# Refining a minibinder against a peptidase M15B domain-containing protein

The target comes from an unclassified Candidatus Epulonipiscium, and its sequence may represent a single domain: MRKILGLLTLTLITPVFANETRTDVLQEDRLYSVIINQTNTLKEEYTPINLVMPKVKFYTPGNIEKNYMELEAATHLEQMFNDAIQEGIILYAVSGYRSYERQKQLYDIAVQTYGEAQNTVAKPGQSGHQTGLVMDIVGESGHLLLQSFGNTKEGVWVRHNAHKYGFIIRYPKEKEHITGIVYEPWHIRYVGIELATYCYTNNMTLEEVDLS

The starting design is a 65-residue minibinder: KKFTDEDFEEIVGNAENRQEILDYAKENDITPFAAFLDILRELGYDTSDLKQYFIAFLYVVRGVI

Here is the predicted structure of the unmutated complex.
Amino acid sequence: MRKILGLLTLTLITPVFANETRTDVLQEDRLYSVIINQTNTLKEEYTPINLVMPKVKFYTPGNIEKNYMELEAATHLEQMFNDAIQEGIILYAVSGYRSYERQKQLYDIAVQTYGEAQNTVAKPGQSGHQTGLVMDIVGESGHLLLQSFGNTKEGVWVRHNAHKYGFIIRYPKEKEHITGIVYEPWHIRYVGIELATYCYTNNMTLEEVDLS
Amino acid sequence: KKFTDEDFEEIVGNAENRQEILDYAKENDITPFAAFLDILRELGYDTSDLKQYFIAFLYVVRGVI
């Protein structure tokens, strides 16, 4: 009997763009560089494999969906949070994995509040949270899910160091015209160390790197 | 008057305020965030540029993020 977990994961659907074909092992490597935005969407049935609770502090503790993320991303988040402690930076995980259905609920609330033209909450399938590669974070200084988090000592540390652990600030300041999303200093996305370092040193978003 | 991040955290960090917002929303058949904006206008705040607080509000007041 073959013990290759990769064969079992080949049954999962990992579409990157509007192409809905079934994926294989090679597309698992493309998972970490996938661009999710207004034109590059995930299917409703897409669920990441190997979702785990990272061994970090959570803003809202518990065995709940938003405390989960993809295994490799979770491992690097743990390394980042642990190294931050050595520099006096205390971080909390706020919101990670969000299913298509949960995103739809949030989208419906935003439409009820602002109408269908609203641009504060992504449509279901257009949120990076569904990849399991995203974690919203906060520090001991507070400013939970506010742009002013980026000015706290924790927000500054993350902006300058996240790339060493494979994370990017997915929606950086002054890049809304490219990403379609306002500055979100709390929203980090795992892409792997090589790509994260490239984005950091060149001041680029995933859209700008031309990896799709 | 200008609404600040410190105002936001102070207001929504208080459990009695969160309940008042939810009660106001129910009484007026509007969303909790719309109720929050109504209350802020009654307090004299400029509410024209407060979309940035919507996600944080959903987390803290609604618990849906």
């Amino acid at each position: 009997m073959r013990k290759i977990l990769g064969l079992l994961t080949l049954t999962l659907i990992t579409p990157v763009f509007a192409n809905e074909t079934r994926t294989d092992v090679l597309q698992e490597d493309r998972l970490y560089s996938v661009i999710i935005n207004q034109t590059n969407t995930l299917k409703e049935e897409y669920t990441p494999i190997n979702l785990v609770m990272p061994k970090v502090k959570f803003y809202t503790p518990g065995n709940i969906e938003k405390n989960y993320m993809e295994l490799e991303a979770a491992t690097h988040l743990e390394q980042m949070f642990n190294d931050a402690i050595q520099e006096g930076i205390i971080l909390y995980a706020v919101s990670g994995y969000r299913s298509y259905e949960r995103q739809k609920q949030l989208y419906d609330i935003a439409v009820q509040t602002y109408g269908e033209a609203q641009n504060t909450v992504a449509k279901p399938g257009q949120s990076g949270h569904q990849t399991g590669l995203v974690m919203d974070i906060v520090g001991e200084s507070g400013h939970l899910l506010l742009q002013s988090f980026g000015n706290t000592k924790e927000g500054v540390w993350v902006r300058h160091n996240a790339h060493k652990y494979g994370f990017i600030i997915r929606y950086p300041k002054e890049k809304e015209h490219i990403t379609g999303i306002v500055y979100e200093p709390w929203h980090i996305r795992y892409v792997g160390i090589e790509l994260a370092t490239y984005c950091y040193t060149n001041n680029m978003t995933l859209e700008e790197v031309d990896l799709s | 008057k200008k609404f600040t991040d410190e105002d936001f955290e102070e207001i929504v960090g208080n459990a009695e305020n969160r309940q008042e917002i939810l009660d106001y929303a129910k009484e007026n058949d509007i969303t909790p965030f719309a109720a929050f904006l109504d209350i802020l206008r009654e307090l004299g705040y400029d509410t024209s540029d407060l979309k940035q607080y919507f996600i944080a509000f959903l987390y803290v007041v609604r618990g849906v993020i």

On one side of the site, a helical stretch of the target presents L106, I109, A110, Q112, T113 and Y114. On another, a target loop presents H143, L144, L145 and L146. The binder's fourth helix spans the two, assisted by its first and third helices and its loops.

All structures and binding effects here are predictions drawn from computer models, not measurements. Each candidate changes the binder and is compared with the parent sequence, the best design so far.

## T31N

Binder T31 sits in a loop against target Q112 and T113, hydrogen-bonding to the latter. Asparagine here brings a large predicted loss, and the binder can no longer be placed reliably. With no dependable contacts to inspect, the cause is unclear.

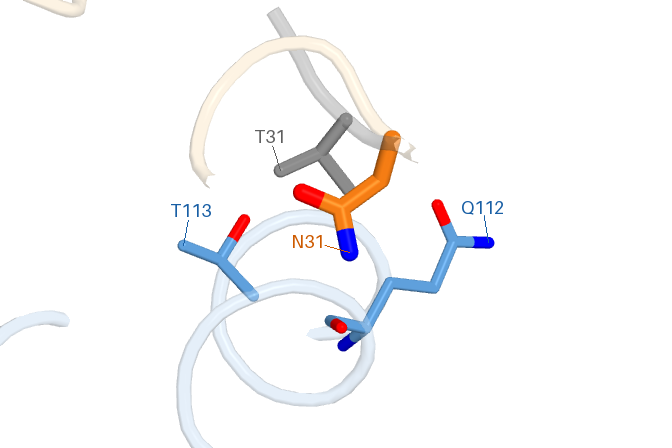
T31N is overlaid on the parent's pose, with the old side chain gray, the new one orange, and target Q112 and T113 blue. Dashes in these pictures mark polar contacts in a single prediction; the text goes by what most predictions agree on, which may be fewer bonds.

## D5I/T31S/V64A

Binder D5, in helix 1, touches target L146 and hydrogen-bonds to S148, while binder T31 meets target Q112 and T113. In the binder's tail, V64 lies against target L106 and I109 and bonds through its backbone to R102. The prediction is essentially unchanged, so the parent sequence stays.

The new I5 contacts target H143 and L146, but S31 and A64 only graze the target, and binder F8 leaves L146. Added and lost packing may offset each other.

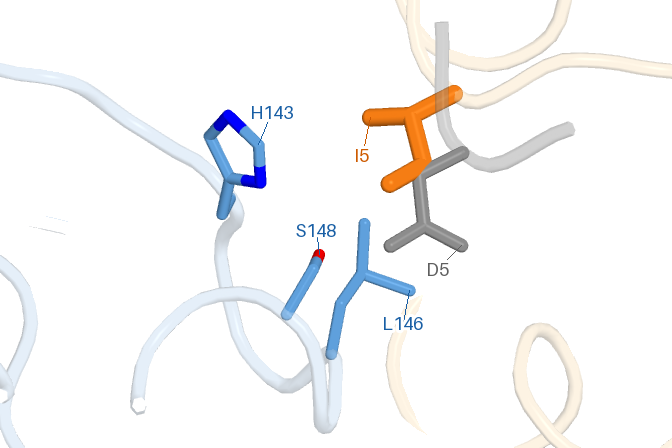
D5I is shown with target H143, L146 and S148.

## E6R/F54N/V64T

Binder E6, in helix 1, has no lasting target contact. F54, in binder helix 4, nestles among target I109, A110, T113, Y114, T120 and V121, and binder V64 covers target L106 and I109. The predicted loss is large.

No reliable binding arrangement emerges. Replacing a well-surrounded aromatic ring with a small polar amide is a plausible cause, although the changes cannot be separated.

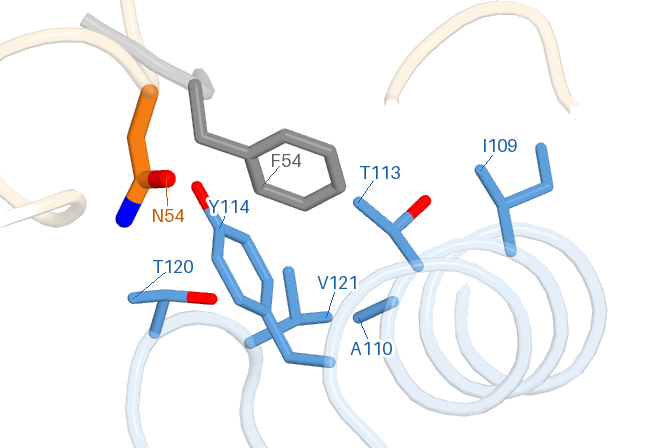
F54N is overlaid on the parent's pose among target I109, A110, T113, Y114, T120 and V121.

## F8N/K51V/I55M

In binder helix 1, F8 rests on target L146. In helix 4, K51 touches target Y114 and hydrogen-bonds to N119, while I55 meets target L145. Together these changes produce a large predicted loss and leave the binder's position uncertain. Disturbing contacts on both sides of the site at once may be responsible.

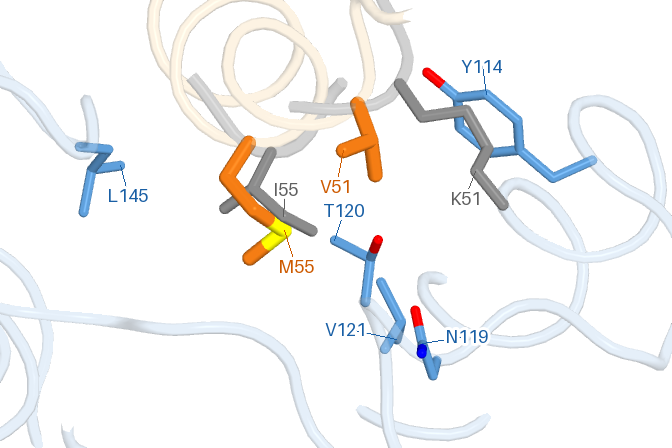
K51V and I55M appear with target Y114, N119, T120, V121 and L145.

## F54L

This candidate puts leucine in place of binder F54, whose ring reaches both the target helix and target T120 and V121. Neither a gain nor a loss is predicted, and F54 is retained.

L54 keeps target A110, Y114 and T120. The binder shifts, with its D5 engaging target S148 more fully and its K51 forming a salt bridge with target E176. A smaller hydrophobic residue seems tolerable, perhaps because these adjustments compensate.

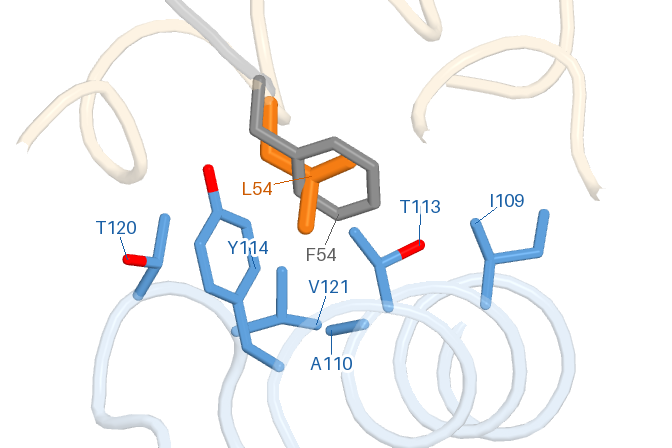
F54L is shown among target I109, A110, T113, Y114, T120 and V121.

## V64I

Binder V64, which contacts target R102, L106 and I109, grows by one carbon. Predicted binding holds level, and the change is not adopted.

I64 preserves the backbone hydrogen bond to target R102 and the packing against L106, but loses I109. A backbone bond needs no particular side chain, which may explain the tolerance.

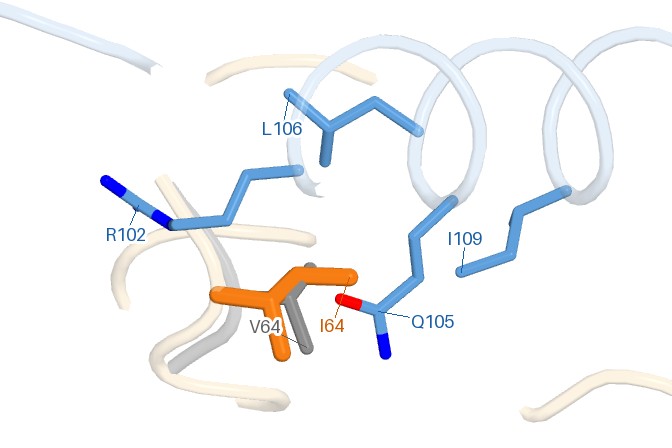
V64I appears beside target R102, Q105, L106 and I109.

## Y53W

Binder Y53, in helix 4, leans on target L146. Substituting tryptophan gives a predicted loss.

W53 only brushes L146, and binder T31 loses its hold on target T113. New contacts from binder D5 to target S148 and from binder Y59 to target K66 apparently do not compensate. The bulkier ring probably fits this spot less well.

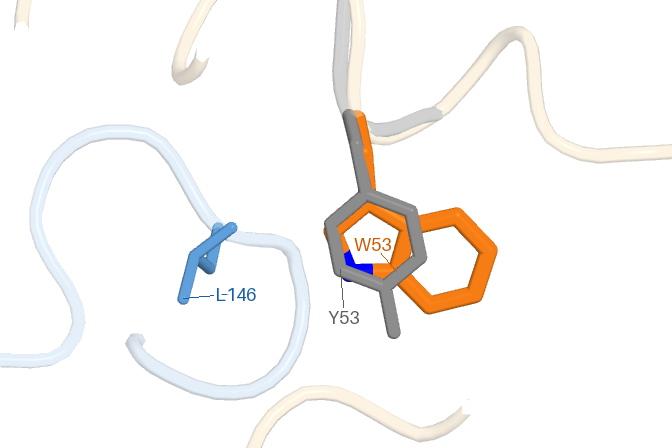
Y53W is shown with target L146.

## A56S

Binder A56, also in helix 4, sits against target L145 and L146. Serine adds a hydroxyl and yields a predicted gain, making this candidate the parent sequence.

S56 retains that packing and adds a hydrogen bond to the backbone of target L144. The likely lesson is that even a leucine-rich loop offers polar backbone groups, which a small side chain can reach without crowding its neighbors.

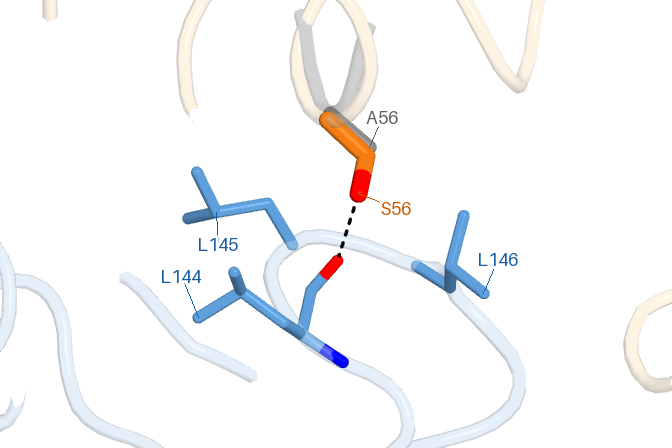
A56S appears alongside target L144, L145 and L146.

## T31E

In the new parent sequence, binder T31 touches target Q112 and hydrogen-bonds to T113. A predicted gain follows the change to glutamate, which is carried forward with S56.

E31 still touches Q112 but lacks the hydrogen bond, so that bond appears dispensable. The contacts do not explain the improvement, or why asparagine fares so differently.

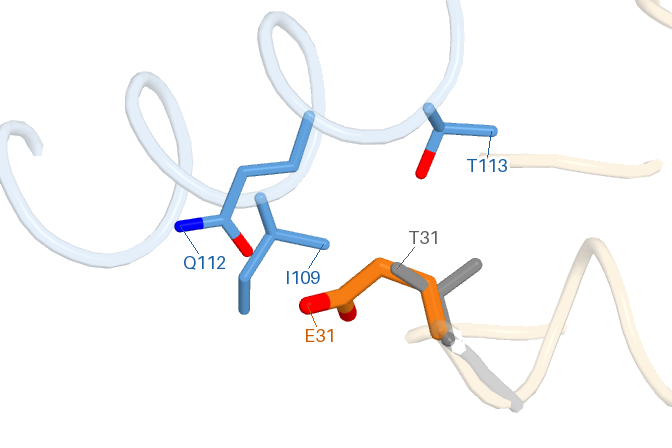
T31E is shown near target I109, Q112 and T113.

## Q52D/F54R/I55N

These changes all fall in binder helix 4. Q52 skims target L145 and L146, F54 presses against target I109, A110, T113 and Y114, and I55 meets target T120 and L145. The result is a large predicted loss.

The modelled complex is unreliable. Putting charged and polar groups on the helix's hydrophobic face probably costs packing and makes that face harder to withdraw from water.

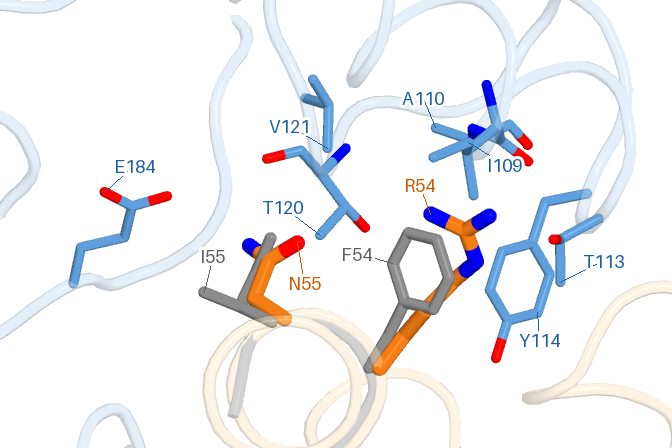
F54R and I55N are overlaid on the parent's pose near target I109, A110, T113, Y114, T120, V121 and E184.

## K26E

Binder K26, in helix 2, has no persistent contact with the target. Reversing its charge leaves the prediction about the same, and K26 stays. E26 makes no steady contact either, suggesting that charge here matters little to the interface.

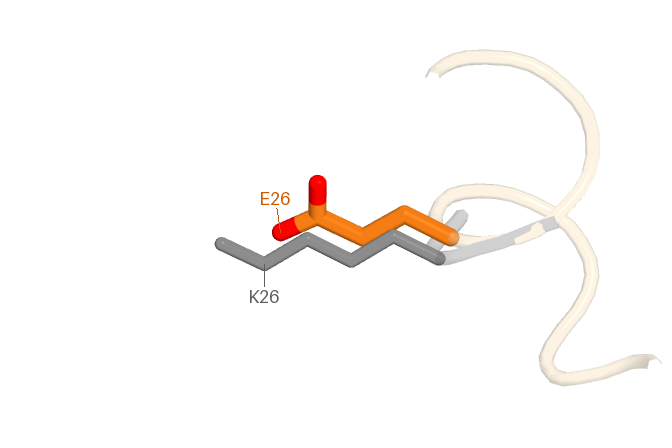
K26E is shown with no target residue close enough to draw.

## F8V/K51I/S56M

Binder F8 touches target L146, and binder K51 engages target Y114 and N119. Binder S56 bonds to the target's L144 backbone while resting on L145 and L146. This combination suffers a large predicted loss.

V8 loses steady contact, I51 keeps only Y114, and M56 lies against L144 without the hydrogen bond. Lost polar bonds and extra bulk at position 56 could both contribute, but neither is tested alone.

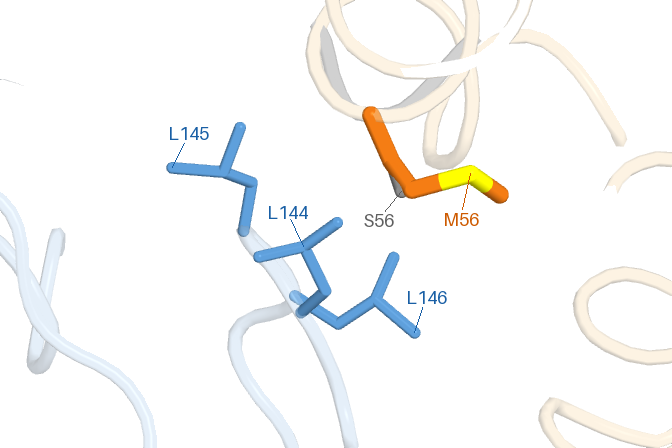
S56M appears with target L144, L145 and L146.

## E9T/K51F/Y59K

Binder E9, in helix 1, hydrogen-bonds to the backbone of target H143, and binder K51 meets target Y114 and N119. Binder Y59, in helix 4, sits among the target's own Y59, K66, V94, L144 and L145 and hydrogen-bonds to target T60. A large loss is predicted.

The binder has no dependable placement. Lysine at position 59 would remove aromatic packing and bring positive charge near target K66, though the other changes may share the blame.

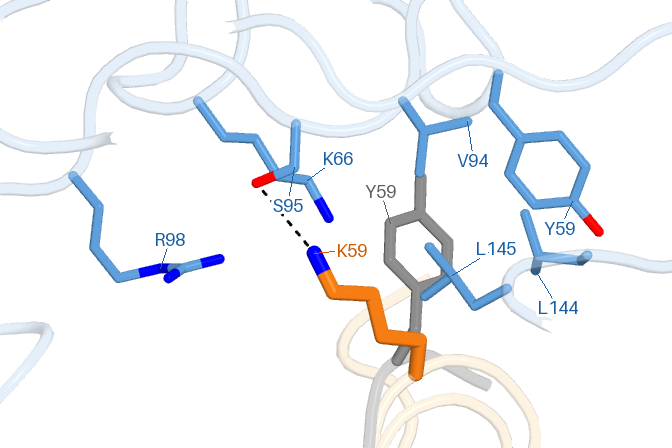
Binder Y59K is shown among target Y59, K66, V94, S95, R98, L144 and L145.

## K51M/I55L/Y59H

Along binder helix 4, K51 contacts target Y114 and N119, I55 contacts target T120 and L145, and Y59 occupies the patch around target T60 and V94. Changing them together causes a large predicted loss.

M51 reaches target A110, Y114 and T120, and L55 moves to target V121. H59 hydrogen-bonds to target S95 but gives up target Y59, T60 and K66. Binder F54 and S56 also lose some packing, which suggests that the whole helix sits less well despite its new contacts.

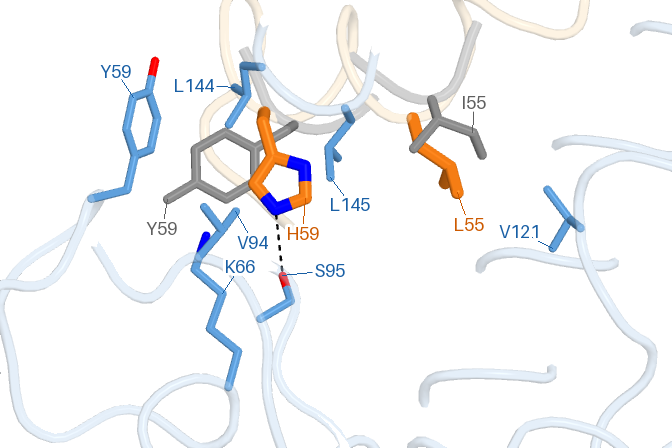
Binder Y59H and I55L appear with target Y59, K66, V94, S95, V121, L144 and L145.

## R62M

Binder R62, near the end of helix 4, makes only glancing contact with target I109. Methionine is neutral in the prediction, so the parent sequence stands. M62 does settle against I109, a suitable hydrophobic partner, but this alone seems too little to matter.

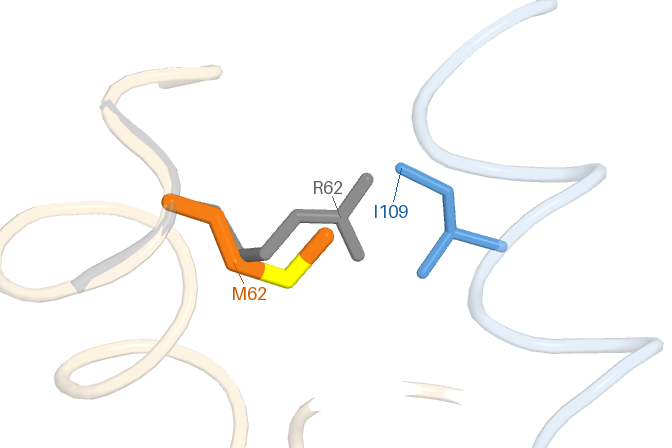
R62M is shown beside target I109.

## L43E

Binder L43 lies in helix 3 without a steady target partner. Glutamate brings no appreciable predicted change and is not kept. E43 also stays out of the interface, the likely reason it is tolerated.

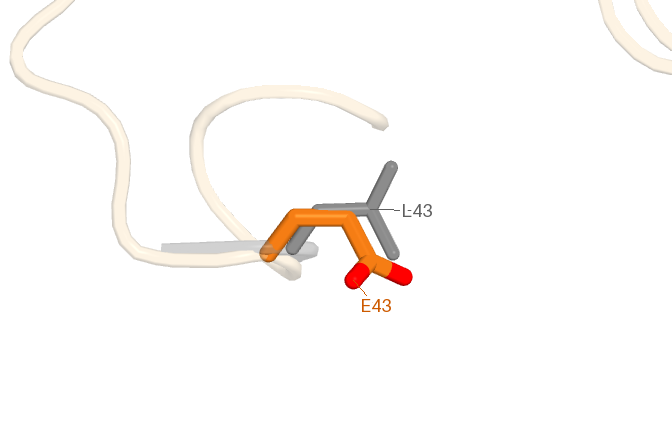
L43E is shown with no target residue within drawing range.

## V12T/Q52G/R62M

Binder V12, in helix 1, has no regular target contact. Binder Q52 lightly touches target L145 and L146, and binder R62 grazes target I109. The combination delivers a predicted gain, and all three changes enter the parent sequence.

T12 remains out of contact, G52 just brushes target L146, and M62 rests on target I109. Binder K51 loses its hydrogen bond to target N119. Since R62M alone is neutral, the gain presumably needs at least one of the other changes, but the contacts do not reveal how.

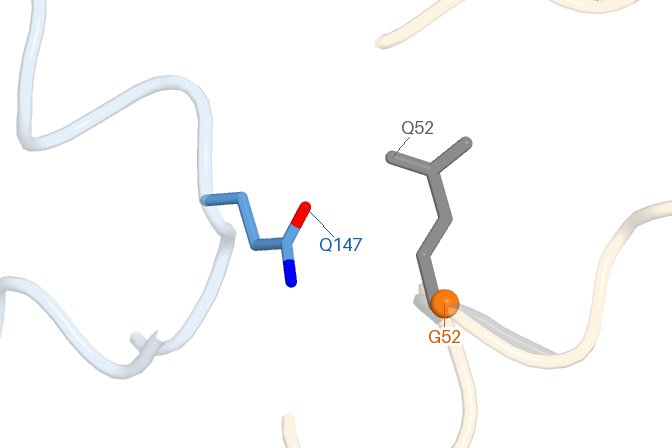
Q52G appears near target Q147.

## E31I

Binder E31 touches target Q112 from its loop. With isoleucine, predicted binding is about equal, so E31 remains.

I31 contacts both Q112 and T113 on the target. That a hydrophobic residue matches glutamate suggests negative charge is not required here.

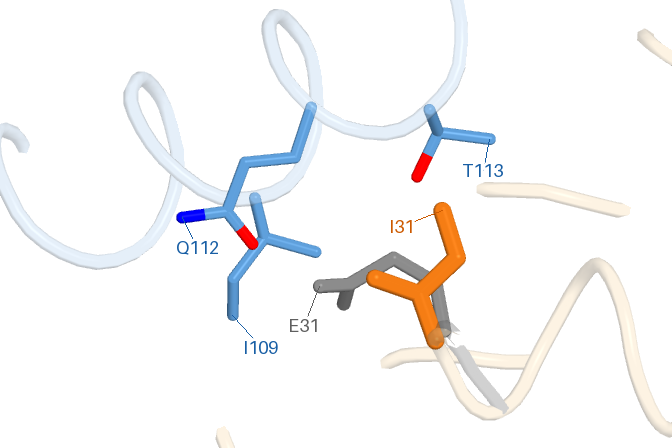
E31I is shown with target I109, Q112 and T113.

## The resulting design

The best design carries V12T/T31E/Q52G/A56S/R62M, with a confidently modelled interface and a large predicted gain over the start.

Its sequence is: KKFTDEDFEEITGNAENRQEILDYAKENDIEPFAAFLDILRELGYDTSDLKGYFISFLYVVMGVI

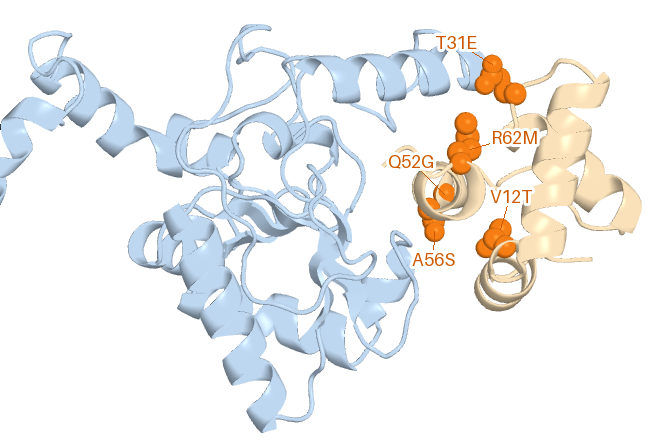
The final complex shows the target in pale blue, the binder in pale orange, and side chains that differ from the start as orange spheres.

## What this target wants from a binder

The predictions favor a fourth helix with a mostly hydrophobic face. Binder position 54 suits phenylalanine or leucine against the target helix, while binder Y53 and I55 cover target L146 and L145. Tyrosine at binder position 59 combines aromatic packing with a hydrogen bond to target T60. At position 56, serine is favored, probably because it is small and bonds to the target's L144 backbone.

Around this core, binder D5, F8 and E9 hold the target stretch from H143 to S148, and binder F33 and K51 meet target Y114. The binder's tail adds hydrophobic contact with target L106 and backbone bonds to target R102 and K66. Binder position 31 does well with glutamate or isoleucine, and T12, G52 and M62 are favored as a set.

The predictions argue directly against asparagine at binder position 31 and tryptophan at 53. With less certainty, because the evidence comes from combined changes, they also discourage polar or charged residues at 54 and 55, a bulky residue at 56, and giving up the binder's F8 or Y59.